A phenylalanine on a β-strand, with lysines nearby and a short, partly hydrophobic loop just beyond it, marks the site considered here. The target is a T9SS type A sorting domain-containing protein from Bacteroidales, and the binder is a nanobody. All structures are computed, and each change in binding reflects how a model rates the variant's interface rather than a measurement.

Target sequence: MKHILLTSALSLIALLSSASTTGVPESGWESVKSDVQDTRMVVKEPEIEIRTAPLLIVVSTSQQVRIKIFSILGRLVSDATLQPGTSRLSLDSHGVYIVKAGTLTCKVAI

Starting nanobody, the first working design: QVQLQESGGGLVQAGGSLRLSCAASGNTYGLDFMGWYRQAPGKEREFVAAIFDGDITNYADSVKGRFTISRDNAKNTVYLQMNSLKPEDTAVYYCASESRDYWGQGTQVTVSS

Folding the sequences together gives this model.
Amino acid sequence: MKHILLTSALSLIALLSSASTTGVPESGWESVKSDVQDTRMVVKEPEIEIRTAPLLIVVSTSQQVRIKIFSILGRLVSDATLQPGTSRLSLDSHGVYIVKAGTLTCKVAI
Amino acid sequence: QVQLQESGGGLVQAGGSLRLSCAASGNTYGLDFMGWYRQAPGKEREFVAAIFDGDITNYADSVKGRFTISRDNAKNTVYLQMNSLKPEDTAVYYCASESRDYWGQGTQVTVSS
């Protein structure tokens, strides 16, 4: 997200937000209430759906589930516990990732 | 804390085969990733192959079709079967686990022409 042109008066806030985002211990997952458009289904199971779009992973789950995301080289990108509902994660690099959701593991391209 | 021990390296002629093993010990709960990397003299360590939970694998382009990674969960051991070896495969091979936080000491593979 670019705030540079609009936030020149808010550059300190943007810097703090950027620093928080780059070093955030939080998962970066955002709970969403509406359907996420223009996604491709990767996994469709009764209790969990995983979909993708450019730079985006979307998980819909009926139960609490722990999600790990790895780069294809094994670096842990995200480790979070998702609540029932739909959650999205924005990633800053296109590529192939490995998603482990509970006992399910799949390869995704974003 | 996890400890990794590589074995199976050695000297082999070009076109030959070797199988590397990486045995994990200690707290091996939750190992979702194990992988192989290699470092040739004067070069940086590079990715070779990885196996994730669910037997999902990934290979460097330079080894696809020649190398196969596999795992024996009962033994907490990952294998790298290396076929059709070339002199450019000469390197110290390291295994790594759990987000590359744990590394073995390495095993030398030397491929002669």

Numbering is sequential along each chain and follows no antibody scheme.

## Variant 1: D53E

D53E lengthens a CDR2 aspartate that rests against target K100 in a salt bridge. The variant comes out behind in the prediction and is set aside. It has no reliable pose, but since the charge is unchanged, the extra length may be a poor fit.

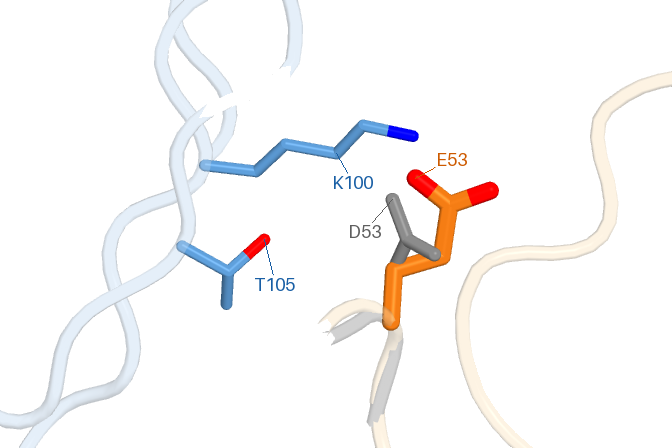
D53E is shown with the variant overlaid on the earlier pose, the old side chain gray, the new one orange, and target K100 and T105 blue. Dashes in these pictures mark polar contacts in a single prediction; only those that persist from model to model count as bonds in the text.

## Variant 2: D32W

In CDR1, D32W replaces an aspartate that packs against target F70 and pairs with target K68 and K100. The prediction puts it far behind. The model cannot place this variant confidently; a bulky, neutral indole probably suits the space between the lysines poorly.

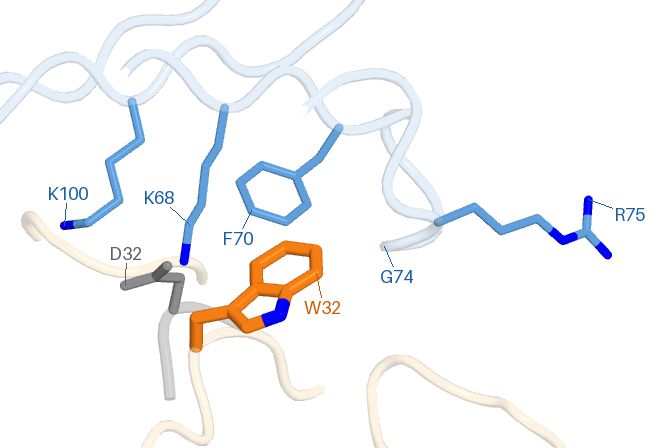
D32W is shown with target K68, F70, G74, R75 and K100.

## Variant 3: T57G

T57G removes the side chain of a CDR2 residue whose backbone hydrogen-bonds to target K107. It comes out behind in the prediction, with an uncertain pose. Glycine could make the same bond, so the contacts do not explain the loss.

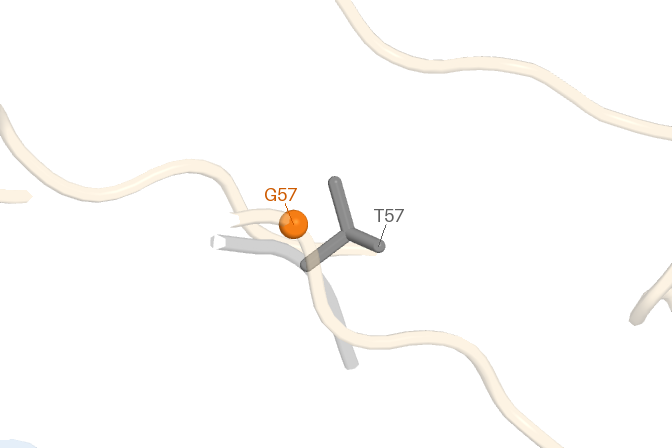
T57G is shown with no target residue near enough to draw.

## Variant 4: F33N

F33N puts a small amide in place of a CDR1 ring lying on target L73 and G74. This variant falls far behind in the prediction. No dependable pose emerges, and the loss of nonpolar cover for the target loop is a plausible cause.

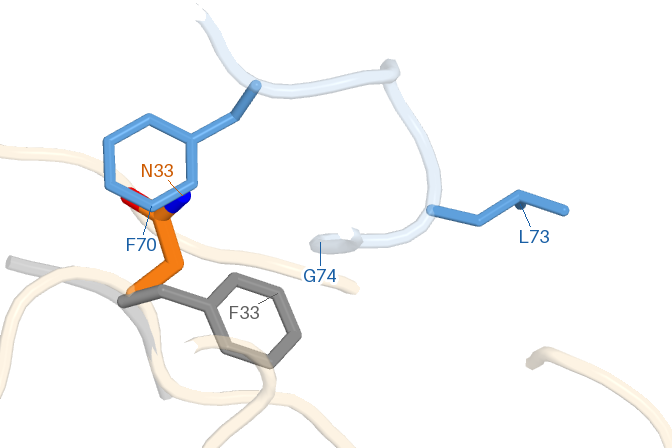
F33N is overlaid on the earlier pose beside target F70, L73 and G74.

## Variant 5: S99G

S99G trims a CDR3 serine that sits against target L76. It comes out far ahead in the prediction and becomes the working design. G99 only grazes target F70, G74, R75 and L76, but its neighbors shift: binder F33 trades target L73 for F70, and binder R100 settles on target G74 and R75. Glycine's small size or backbone freedom probably lets the loops seat better.

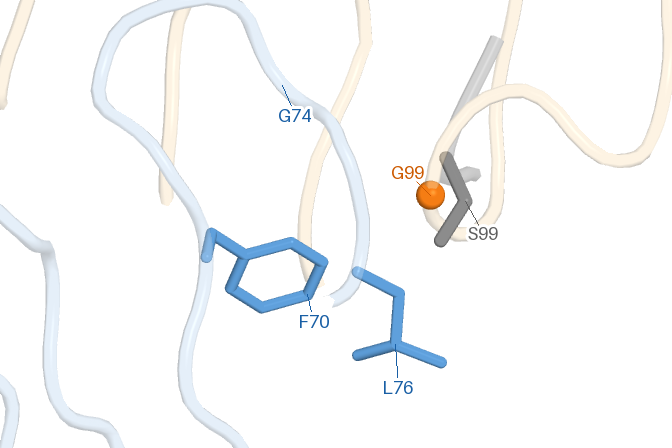
S99G is shown with target F70, G74 and L76.

## Variant 6: D32N

D32N neutralizes the aspartate bridging target K68 and K100 while preserving its shape. The prediction leaves it behind the working design. N32 still touches target F70 and hydrogen-bonds to K100, but the salt bridges are gone, suggesting that the charge itself matters.

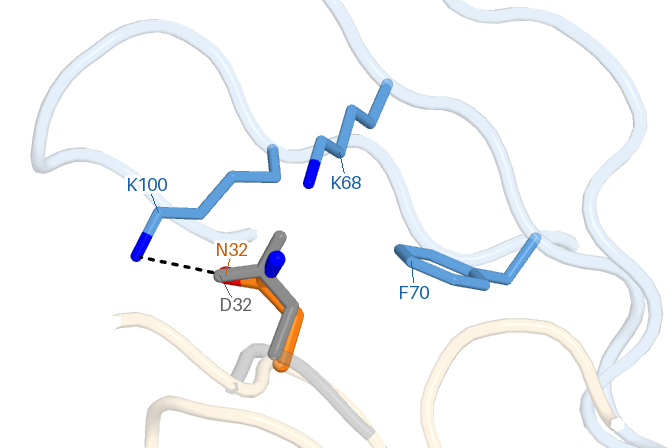
D32N is shown with target K68, F70 and K100.

## Variant 7: F52N/D53H

F52N/D53H alters adjacent CDR2 residues. F52 covers target F70, I72, G74 and I98, while D53 pairs with target K100 and now also touches T105. The variant lands far behind in the prediction, without a credible pose. Losing either the ring or the charge could be responsible.

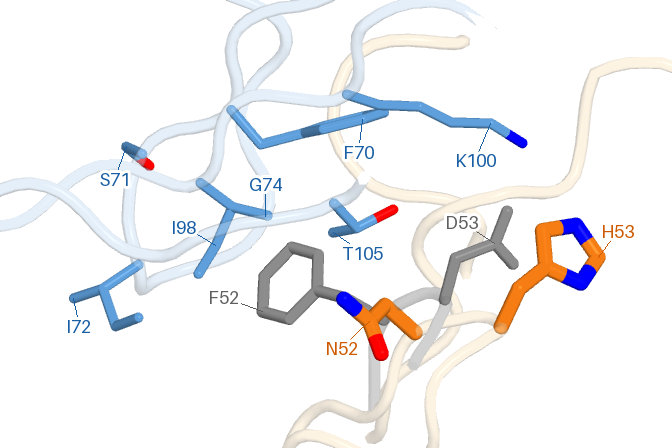
F52N/D53H is overlaid on the earlier pose with target F70, S71, I72, G74, I98, K100 and T105.

## Variant 8: F52A/I56M

F52A/I56M removes the same ring from the target's hydrophobic patch and changes an isoleucine resting on target I98, T105 and C106. In the prediction it comes out far behind. The pose is unresolved; alanine would leave much of the patch uncovered, though methionine may share the blame.

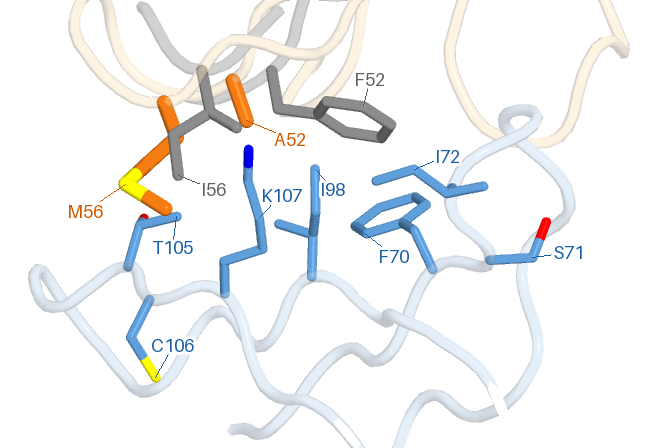
F52A/I56M is shown with target F70, S71, I72, I98, T105, C106 and K107.

## Variant 9: G30D

G30D adds an acid at a CDR1 position with no steady hold on the target. The variant comes out ahead in the prediction and is carried forward with S99G. D30 forms salt bridges with target R66 and K68, apparently drawing more of the basic surface into the interface.

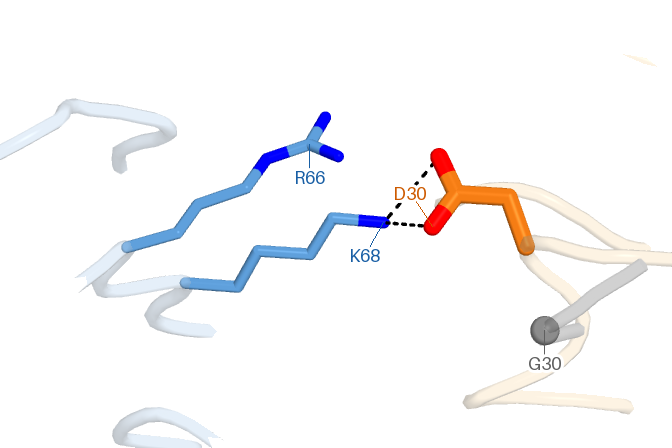
G30D is shown with target R66 and K68.

## Variant 10: D30G/F33N

D30G/F33N removes the acid paired with target R66 and K68, along with the ring on target F70 and G74. The prediction places it far behind. G30 offers target K68 only a backbone hydrogen bond, and N33 touches F70 but leaves G74. Binder E98 gains a salt bridge to target K68, and binder G99 a backbone bond to target G74, without making up the difference. Both edits probably cost something, as variants 4 and 9 suggest.

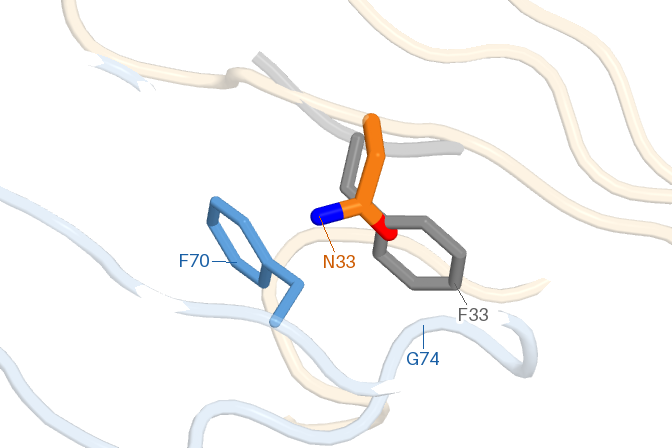
The F33N edit is shown with target F70 and G74.

## Variant 11: D53Q

D53Q substitutes a longer, neutral amide for the aspartate that contacts target K100 and T105. It ends up behind in the prediction. Q53 still leans on target K100 but cannot form the salt bridge, and the link from binder E98 to target K68 reappears. Together with D53E, this suggests a need for both short reach and negative charge.

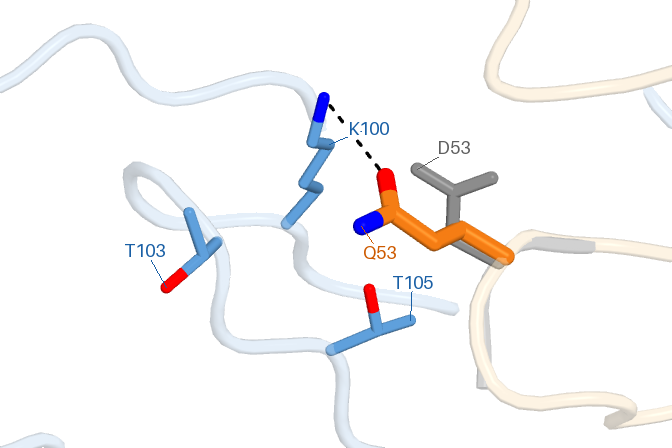
D53Q is shown with target K100, T103 and T105.

## Variant 12: F52P/N58L

F52P/N58L replaces the ring over the hydrophobic patch and an asparagine that packs on target I72 and hydrogen-bonds to its backbone. The pair comes out far behind in the prediction, with no trustworthy pose. Proline may distort CDR2 as well as shrinking the contact, and leucine's side chain cannot hydrogen-bond; their effects are not separable.

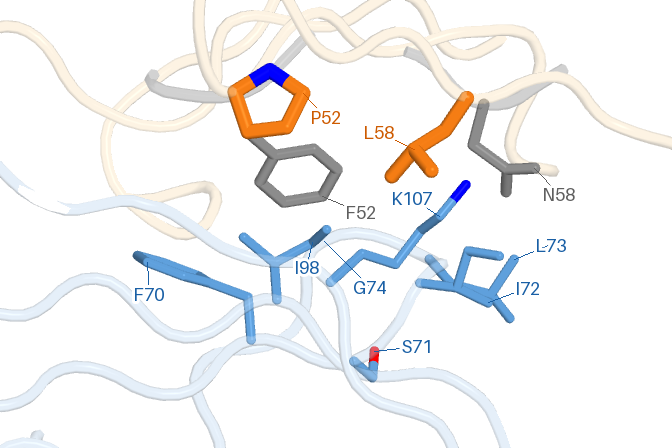
F52P/N58L is shown with target F70, S71, I72, L73, G74, I98 and K107.

## Variant 13: D32Q/D53V

D32Q/D53V neutralizes both aspartates that pair with target K100, of which D32 also pairs with K68. Far behind is where the prediction puts it. Q32 packs against target F70 and K100, V53 against K100 and T105, and binder E98 again reaches target K68. Packing appears to be a poor substitute for the lost salt bridges.

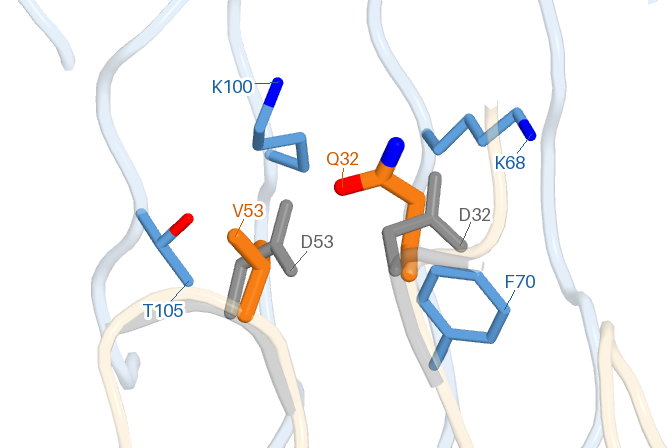
D32Q/D53V is shown with target K68, F70, K100 and T105.

## Variant 14: F33I/N58E

F33I/N58E changes the ring on target F70 and G74 and the asparagine bonded to the target I72 backbone. The variant comes out far behind in the prediction. I33 keeps the ring's partners, while E58 loses the hydrogen bond but pairs with target K107. Binder I56 and E98 gain contacts with target K107 and K68, respectively, yet binder F52 slips off target I72 and G74, and binder D53 stops packing on target K100. CDR2 seems to be displaced, and either edit could be the cause.

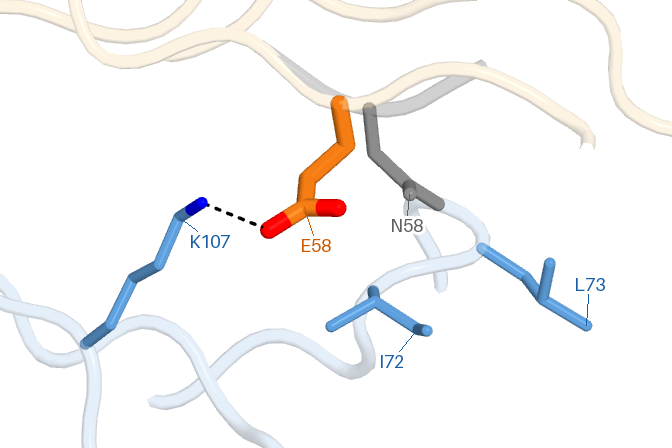
The N58E edit is shown with target I72, L73 and K107.

## Variant 15: F33M/R100L

F33M/R100L replaces the ring on target F70 and G74 and a CDR3 arginine that lies on target G74 and R75, close to the latter's positive charge. It moves ahead in the prediction, and both edits join the working design. M33 and L100 keep the same packing partners, now without the like-charge pairing. Binder D30 adds a backbone hydrogen bond to target K68, binder E98 pairs with that lysine, and binder D53 switches from packing on target T105 to hydrogen-bonding with it. Relief of repulsion is a plausible reason, but neither edit is tested alone.

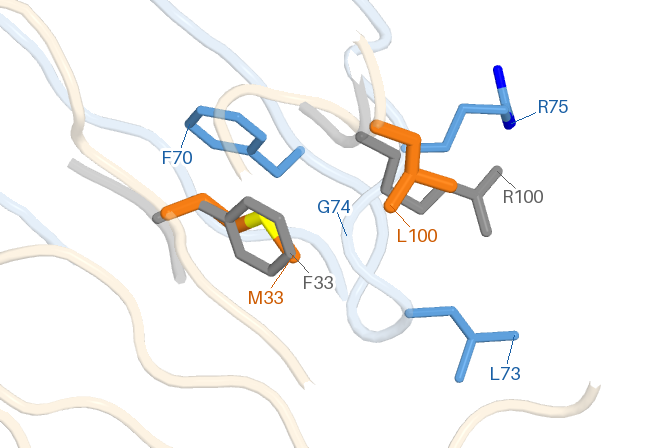
F33M/R100L is shown with target F70, L73, G74 and R75.

## Variant 16: N58K

N58K puts a long, basic side chain in place of the asparagine that packs on target I72 and bonds to its backbone. It comes out behind in the prediction and is dropped. K58 retains the packing but loses the hydrogen bond, which probably matters; added positive charge near target K107 may also hurt.

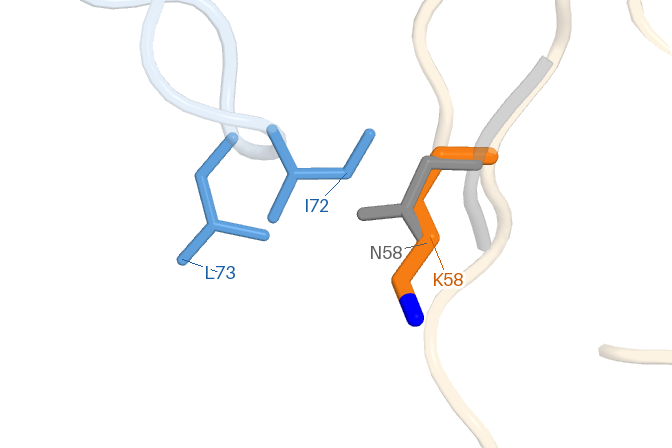
N58K is shown with target I72 and L73.

## What the target wants

The best design overall is variant 15, carrying G30D/F33M/S99G/R100L. It comes out far ahead of the start in the prediction, with a confidently modelled interface.

Final sequence: QVQLQESGGGLVQAGGSLRLSCAASGNTYDLDMMGWYRQAPGKEREFVAAIFDGDITNYADSVKGRFTISRDNAKNTVYLQMNSLKPEDTAVYYCASEGLDYWGQGTQVTVSS

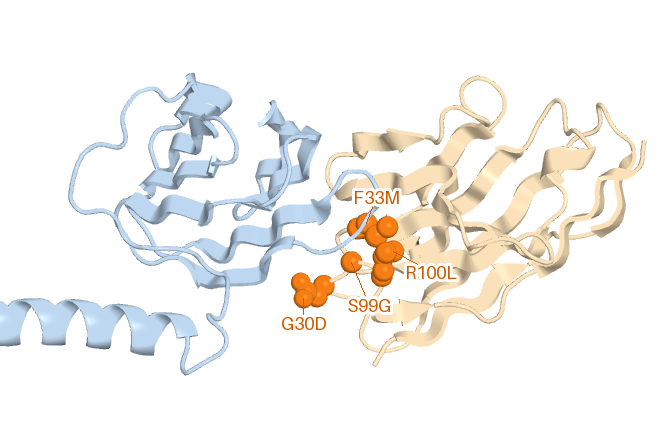
The final complex is shown with the target pale blue, the binder pale orange, and side chains that differ from the start as orange spheres.

The predictions favor a nonpolar center bordered by acids. Aspartates at binder positions 30, 32 and 53 meet target R66, K68 and K100. Binder E98 also pairs with target K68, although that bridge appears in losing variants too.

At the center, the predictions favor keeping binder F52 over target F70, I72, G74 and I98, though it is only ever replaced alongside another edit. Binder position 33 appears to suit phenylalanine or methionine; isoleucine remains in doubt. Binder N58 and Y37 hydrogen-bond to the target backbone at I72 and L73, and binder F47 packs on target L73, with Y37 and F47 untested. In CDR3, glycine is favored at 99, and leucine at 100 is compatible with the neighboring target R75.

The predictions argue against neutralizing the aspartates, lengthening D53, or placing a bulky ring at 32, asparagine at 33 or glycine at 57. More tentatively, they disfavor giving up the F52 ring or the N58 hydrogen bond, and bringing positive charge near this already basic surface.